Side-chain replacements in a nanobody modelled against a PRC-barrel domain-containing protein

A helix-borne tryptophan was the most distinctive residue of the site on the target, a PRC-barrel domain-containing protein. The site also took in strands with charged and nonpolar side chains, several loops and the C-terminal tail. All structures and binding effects described here came from computation, not experiment.

Target sequence: MVSMLAEITELYDTKVYSDKGILIGAVKDIILDTDEQSIYGLYIENTNQDLVEGGSAISIPFRWIKAVGEIILLKKFPQKVKVPQTKDEI

Starting nanobody (VHH) sequence: DVQLVESGGGLVQAGGSLRLSCAASGFTFSNNRMYWGRQAPGKGREWVSDINFLGTKKYYASSVKGRFTISRDNAKNTLYLQMNNLKPEDTALYYCVKMIPGFLSVDYVWGQGTQVTVSS

A model of the two together, with the target as the first chain:
Amino acid sequence: MVSMLAEITELYDTKVYSDKGILIGAVKDIILDTDEQSIYGLYIENTNQDLVEGGSAISIPFRWIKAVGEIILLKKFPQKVKVPQTKDEI
Amino acid sequence: DVQLVESGGGLVQAGGSLRLSCAASGFTFSNNRMYWGRQAPGKGREWVSDINFLGTKKYYASSVKGRFTISRDNAKNTLYLQMNNLKPEDTALYYCVKMIPGFLSVDYVWGQGTQVTVSS
């Protein structure tokens, strides 16, 4: 169950798993909604290359979170995420 | 509209220091992770440093760690990069960068850049 914003910093470095229990990566940051003082989603760098092409960074919508505990479990995640060719990388 | 305006670049002797600033507008700066990137002549863009929205987590490329310090002033919507002990290989166009979340992806907005030239 996802808690409210009581301890946002405790999500840093939490491991995130797909709905099939496969490690996606660790939370590098929380993305806040621009206008609503709420959480947009999770920012993950150095993702699992088996799930995300090239190990690229992704953002995961907050609504995809199924459970938060010692790890974060998602409700769903695609079998493979492809990186658009025109996307800038930093 | 998102605007990122870098300043503080210039010509400096090796061993010198510069402080870069980035004035941000068109978004809630205090809610956003911010980055410095650079592009040396004839090379691709390179990540230099980033800082979380609270300013409590700071990260650096190995080539600049111990010499560069990222900071932010959320009250002034301003990102900073303090560059000490500059080397000729630090010569580059330096960019302020904002991440844009997308569906299972991220993209970035880059400023126009400020030139840093380090002479030997």
């Amino acid at each position: 169950m996802v808690s409210m914003l009581a301890e946002i910093t405790e999500l840093y470095d939490t491991k995130v798993y797909s709905d099939k229990g496969i490690l996606i990566g660790a939370v590098k940051d929380i993305i806040l909604d621009t206008d609503e003082q709420s959480i947009y989603g999770l920012y993950i760098e150095n993702t699992n290359q088996d799930l995300v092409e090239g190990g690229s960074a992704i953002s995961i919508p907050f609504r995809w979170i199924k459970a938060v505990g010692e790890i974060i479990l998602l409700k769903k995640f695609p079998q493979k995420v492809k990186v658009p060719q025109t996307k800038d990388e930093i | 509209d998102v605007q990122l305006v870098e300043s503080g670049g210039g010509l400096v002797q090796a061993g010198g220091s510069l402080r870069l600033s980035c004035a941000a507008s068109g978004f809630t700066f205090s809610n956003n992770r911010m980055y410095w990137g650079r592009q040396a002549p004839g090379k691709g863009r390179e990540w230099v440093s980033d800082i979380n929205f609270l300013g409590t987590k700071k990260y650096y490329a190995s080539s600049v760690k111990g010499r560069f310090t990222i900071s932010r002033d959320n009250a002034k919507n301003t990102l900073y990069l303090q560059m000490n002990n500059l080397k000729p290989e630090d010569t580059a166009l330096y960019y302020c960068v904002k991440m844009i979340p997308g569906f299972l992806s991220v993209d970035y907005v880059w400023g126009q850049g400020t030139q840093v030239t380090v002479s030997s």

Residues were numbered sequentially along each chain, without an antibody numbering scheme. The starting design served as the first running best.

Round 1 made the CDR3 replacements M99L/P101Y/D107Q, and predicted binding to the target moved downward. Binder M99 had rested against target I31 and Y43, and binder P101 against target I31 and Y40, while binder D107 lay near the like-charged target D88. The variant could not be placed reliably. Any relief of charge repulsion was perhaps outweighed by losing the flexible methionine or the loop-constraining proline.

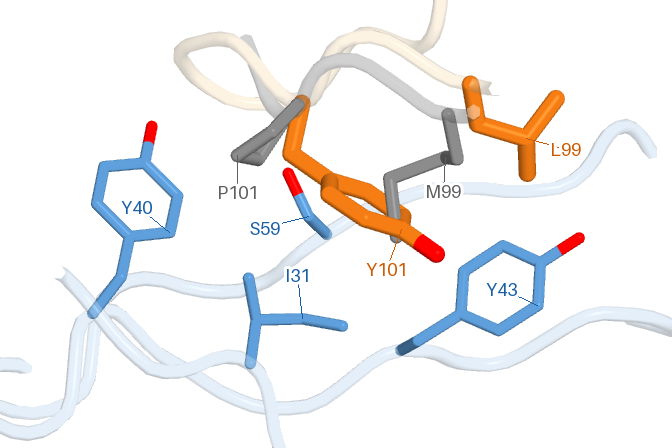
P101Y and M99L are shown with target I31, Y40, Y43 and S59, with old side chains gray, new ones orange and target residues blue. The close-ups each come from a single predicted structure, whose polar contacts are dashed; the discussion ignores those that don't recur across predictions.

In round 2, the D50E/Y108L variant was predicted to be a worse binder than the running best. D50 in CDR2 had formed a salt bridge with target K28. Y108 in CDR3 had hydrogen-bonded to target Y43 and lain along target D88, E89 and I90. No dependable pose emerged. Glutamate kept the charge whereas leucine lacked the ring and hydroxyl, which suggested, without isolating it, a cost at position 108.

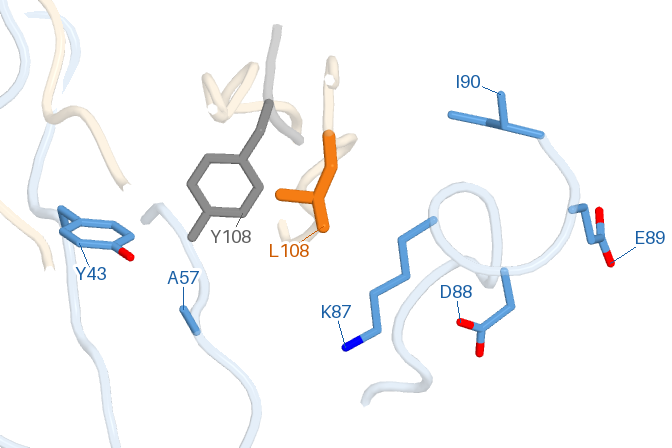
Y108L is shown with target Y43, D88, E89 and I90.

Next to the running best, the G102Y/F103I variant of round 3 was predicted to bind better. In CDR3, G102 had made a backbone hydrogen bond to target S59, whereas the tyrosine only grazed target Y40, S59 and K87. Binder I103 sat against target P61 and W64, as the phenylalanine had, and binder Y108 lost contact with target D88. These contacts did not clearly explain the gain. Both replacements were carried forward.

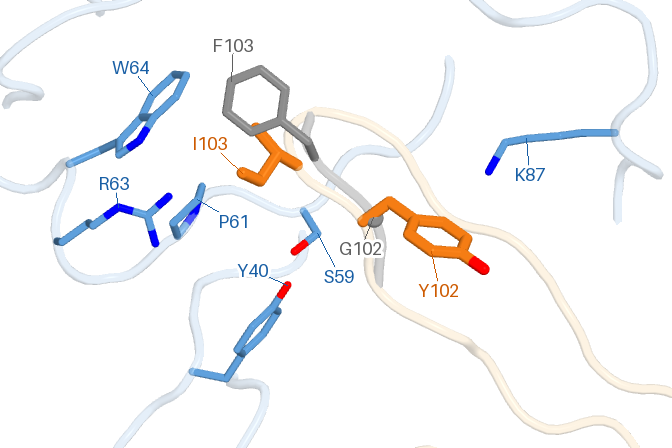
F103I and G102Y are shown with target Y40, S59, P61, W64 and K87.

For Y59I/L104Q/Y108F in round 4, computed affinity showed a large decline from the running best. L104 in CDR3 had paired its backbone with target S59 and set its side chain among target W64, F77, P78 and V81. Binder Y59 and Y108 had touched target K28 and I90, respectively. The new pose was uncertain, but a polar amide probably suited the leucine's hydrophobic surroundings poorly, and the other replacements may have contributed.

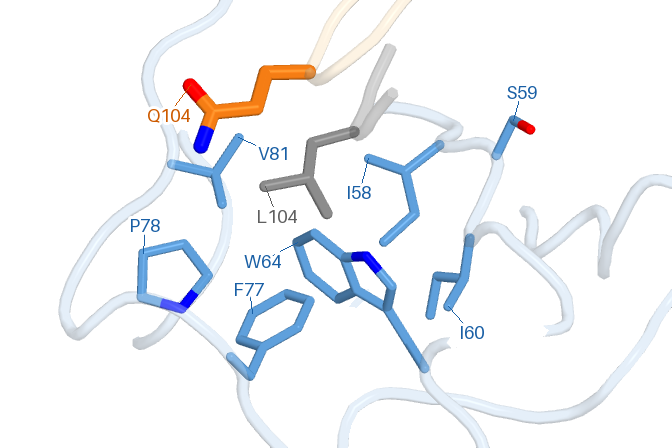
L104Q, laid onto the earlier design's pose, is shown with target S59, W64, F77, P78 and V81.

Round 5 introduced Y35A/L104N/S105G, and predicted binding moved sharply downward. Y35 in CDR1 had hydrogen-bonded to target Y43 and touched target I90, while S105 in CDR3 had bonded to the backbone of target S59 and to target K87. The model gave no reliable arrangement. Plausible causes included the missing ring, another polar residue in place of binder L104, and a CDR3 backbone loosened by glycine.

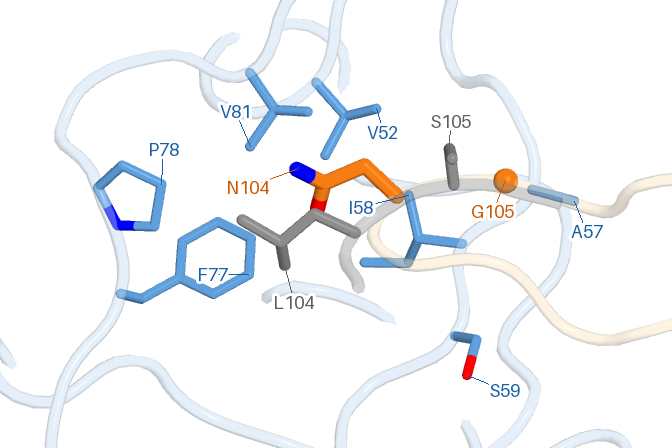
L104N and S105G, laid onto the earlier design's pose, are shown with target I58, S59, F77, P78 and V81.

In round 6, the N31L/N52S/I103Y variant was modelled as a far worse binder than the running best. Binder N31 had contacted target L32 and hydrogen-bonded to the backbone of target D33, binder N52 had bonded to target Y12, and binder I103 had covered target P61 and W64. New contacts could not be assigned. Lost hydrogen bonds or a bulkier, more polar residue at 103 could have been responsible.

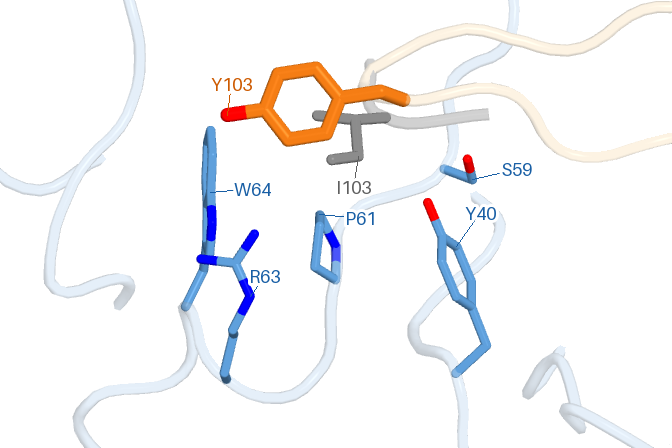
I103Y is shown with target Y40, S59, P61, R63 and W64.

Compared with the running best, the Y35K/D50N variant of round 7 was expected to bind far worse. Binder D50 had paired with target K28, although it also lay near the acidic target E45, and binder Y35 had bonded to target Y43. The complex was not confidently modelled. Removing an acid while adding a lysine made this face more positive, which may have repelled target K28.

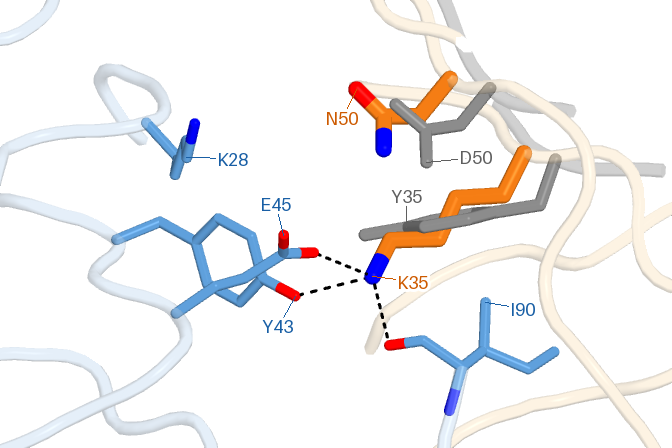
Y35K and D50N are shown with target K28, Y43, E45 and I90.

For R33Y/S105V in round 8, predicted affinity improved over the running best. R33 in CDR1 had formed a salt bridge with target D29 but held its positive charge close to target K28. Tyrosine kept the packing against target K28, D29 and Y43 without that charge, which plausibly suited neighbouring residues of opposite sign. Binder V105 lost the serine's hydrogen bonds and made only glancing contacts.

Elsewhere, binder Y35 gained a hydrogen bond to target E45, and binder N52 and F53 engaged target D29, while target I90 lost contact with binder Y35, W47 and V97. Both replacements entered the running best, their separate effects unresolved.

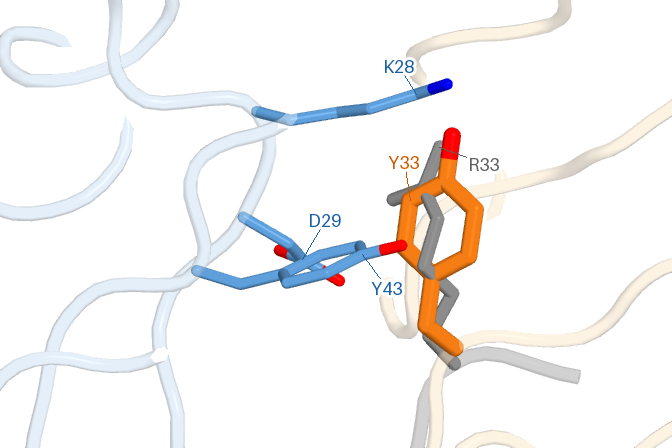
R33Y is shown with target K28, D29 and Y43.

Round 9 made D50E/K57R/V105S, and predicted binding moved upward. In CDR2, E50 kept the salt bridge to target K28 and remained near target E45, while R57 kept the salt bridge to target D13 and the contact with target Y12. The restored binder S105 regained backbone pairing with target S59 and touched target Q85, although binder Y35 and N52 lost their newly gained contacts. The recovered pairing or the longer charged side chains may have helped. All three replacements were carried forward.

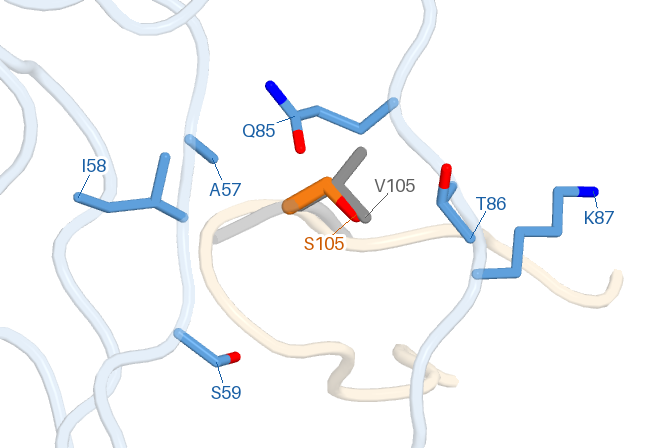
V105S is shown with target A57, I58, S59, Q85 and K87.

In round 10, the L54W/I103Y variant was predicted to be a much worse binder than the running best. L54 in CDR2 had only brushed target L5, T9 and Y12. Binder I103 by now lay against both target P61 and W64 and the target tail from D88 to I90, with a backbone bond to D88. No trustworthy pose was obtained, so crowding by either larger ring remained an inference.

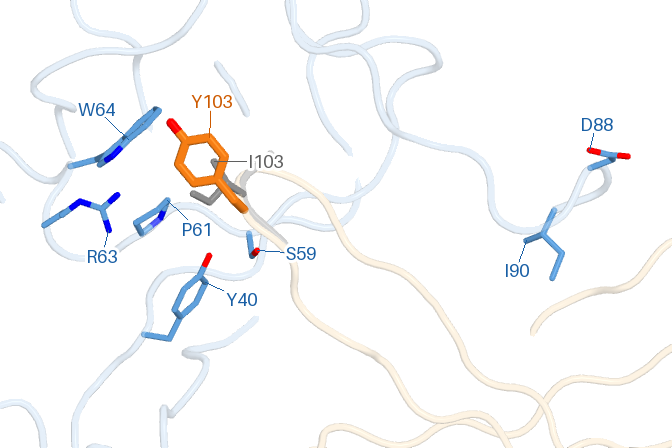
I103Y is shown with target P61, R63, W64, D88 and I90.

Next to the running best, the E50D/M99L/Y102R variant of round 11 was computed to bind far worse. Binder D50 retained the salt bridge to target K28, and binder L99 touched target I31 as well as Y43. Binder Y102 had lain against target K87 and D88, whereas arginine made only a backbone hydrogen bond to target S59. Binder I103 also lost its hold on target D88 and E89, suggesting that release of the tail was costly.

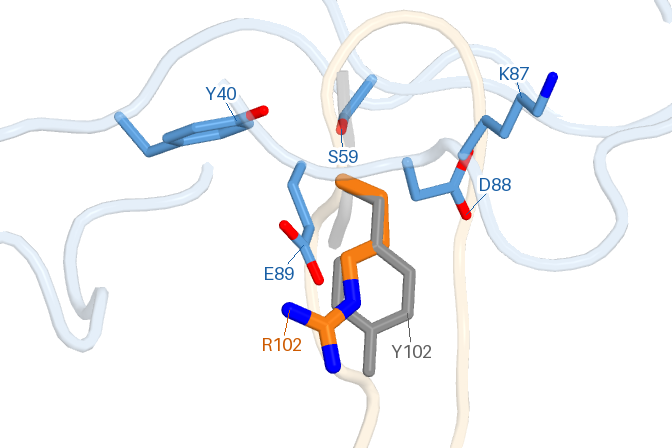
Y102R is shown with target Y40, S59, K87, D88 and E89.

For Y33S/Y102R/S105G in round 12, modelled affinity fell far below that of the running best. Binder S33 hydrogen-bonded to target D29 but gave up the ring's packing, R102 lacked the tyrosine's contacts with the target tail, and G105 kept backbone pairing with target S59. The pose shifted, and hydrogen bonds from binder Y35, F53 and I103 were lost. The new bonds apparently could not compensate for these losses.

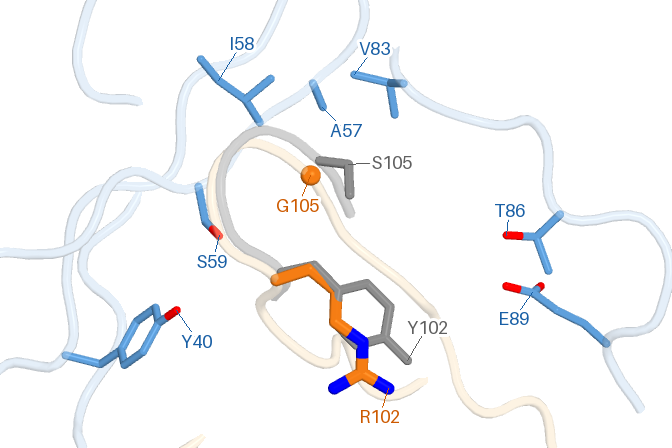
S105G and Y102R are shown with target Y40, I58, S59, T86 and E89.

Round 13 introduced P101L/Y102G, and predicted binding moved steeply downward. Binder P101 had sat against target I31, and binder Y102 against target K87 and D88. The variant's placement was unresolved. Removing a proline and putting glycine beside it probably made CDR3 more flexible, besides deleting the ring that had met the tail.

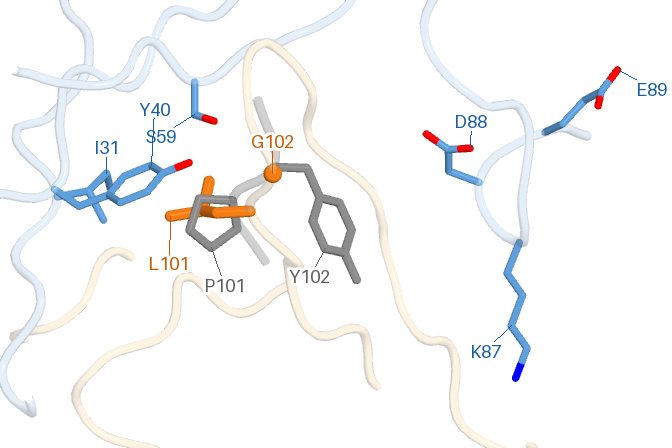
Y102G and P101L are shown with target I31, Y40, K87 and D88.

In round 14, the M99L/P101L/I103F variant was expected to be a far poorer binder than the running best. Binder M99 had contacted target Y43, binder P101 target I31, and binder I103 target P61, W64 and the tail. No reliable complex resulted. L99 and F103 had each appeared in designs with defined poses, whereas no variant lacking P101 had one, hinting that the proline helped shape the loop.

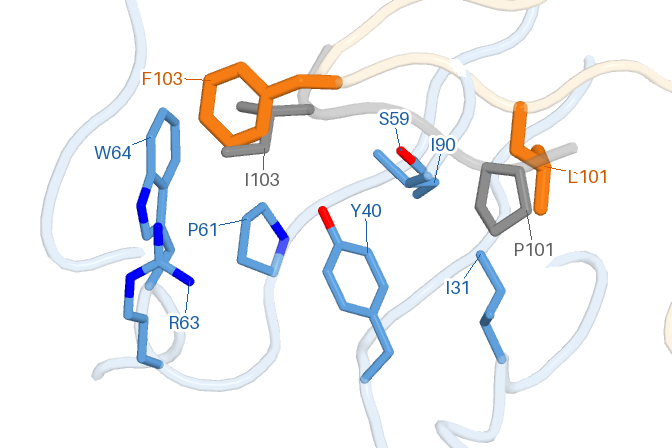
I103F and P101L are shown with target I31, P61, W64 and I90.

Relative to the running best, the Y35M/R57V/L104K variant of round 15 was predicted to bind much worse. Methionine lacked the hydroxyl that binder Y35 offered target Y43, and valine could not reproduce the salt bridge from binder R57 to target D13. Although the pose was uncertain, lysine in the leucine's place would have brought a charge among target W64, F77, P78 and V81, a likely further penalty.

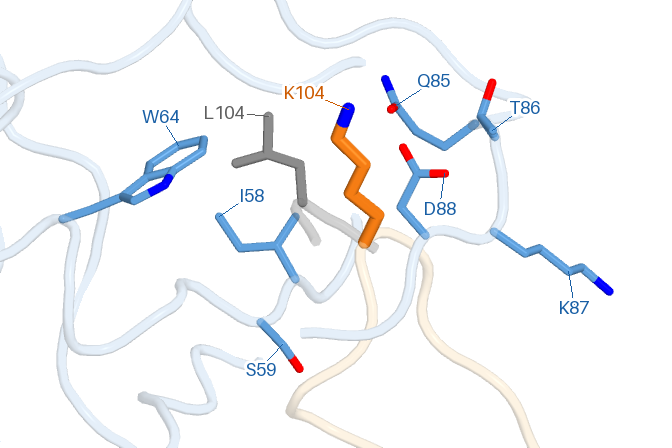
L104K, laid onto the earlier design's pose, is shown with target I58, S59, W64, Q85 and D88.

For Y102N/S105H in round 16, computed affinity declined greatly from the running best. Both new binder residues made backbone hydrogen bonds to target S59, but N102 lacked the packing against target K87 and D88, and H105 touched target P84 instead of Q85. As the pose shifted, binder Y33 left target K28, and binder N52 and F53 lost hydrogen bonds. The CDR3 changes thus seemed to disturb the other loops.

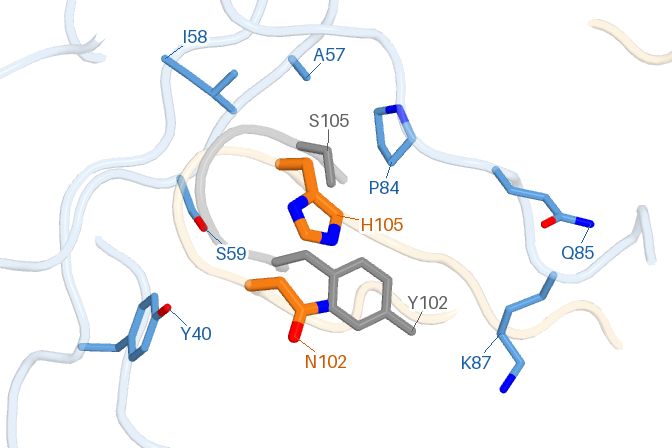
S105H and Y102N are shown with target Y40, S59, P84, Q85 and K87.

Round 17 made Y33S/Y102G/S105I, and predicted binding moved downward. Binder S33 exchanged ring packing for a hydrogen bond to target D29. Binder G102 bonded through its backbone to target Y40 and S59 instead of touching the tail, and binder I105 retained a backbone bond to target S59. In the shifted pose, binder Y35, F53 and I103 lost hydrogen bonds. New bonds from binder T28 and N31 to the target backbone may have partly offset the loss.

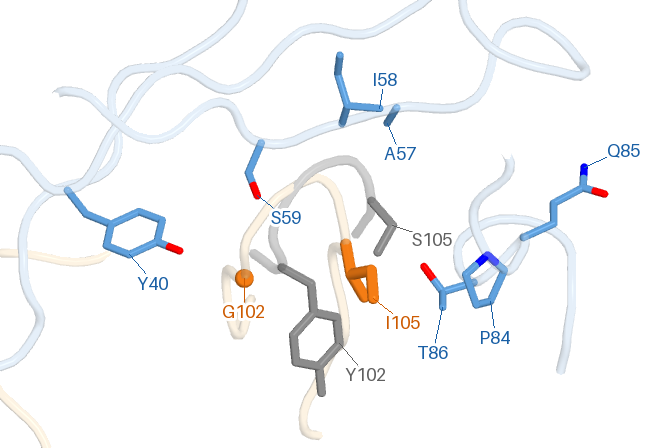
S105I and Y102G are shown with target Y40, A57, I58, S59 and Q85.

The best design overall came from round 9 and differed from the start by R33Y/D50E/K57R/G102Y/F103I. It was predicted to bind far better than the start, and its interface was modelled with moderate confidence.

Final sequence: DVQLVESGGGLVQAGGSLRLSCAASGFTFSNNYMYWGRQAPGKGREWVSEINFLGTRKYYASSVKGRFTISRDNAKNTLYLQMNNLKPEDTALYYCVKMIPYILSVDYVWGQGTQVTVSS

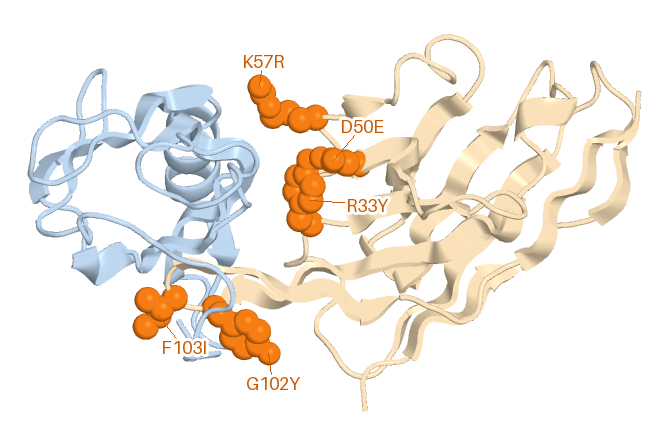
The whole final complex is shown with the target pale blue, the binder pale orange and side chains that differ from the start as orange spheres.

The predictions favored a binder whose CDR3 paired with the backbone of target S59 through L104 and a small S105, with the leucine set in the hydrophobic patch around target W64. They also favored proline at binder position 101, tyrosine at 102 against the target tail, and isoleucine at 103 touching both that tail and target P61 and W64. In the other loops, the preferred binder residues were a neutral aromatic Y33 over target K28 and D29, a hydrogen-bonding Y35 facing target Y43, an acid at 50 for target K28 and a base at 57 for target D13.

Because replacements always came in groups, these preferences remained inferences. Predicted binding was poorer in variants that put a polar or charged residue at binder position 104, placed an aromatic ring at 103, removed P101, gave up the tyrosines at 33, 35 or 102, or neutralized position 50 or 57.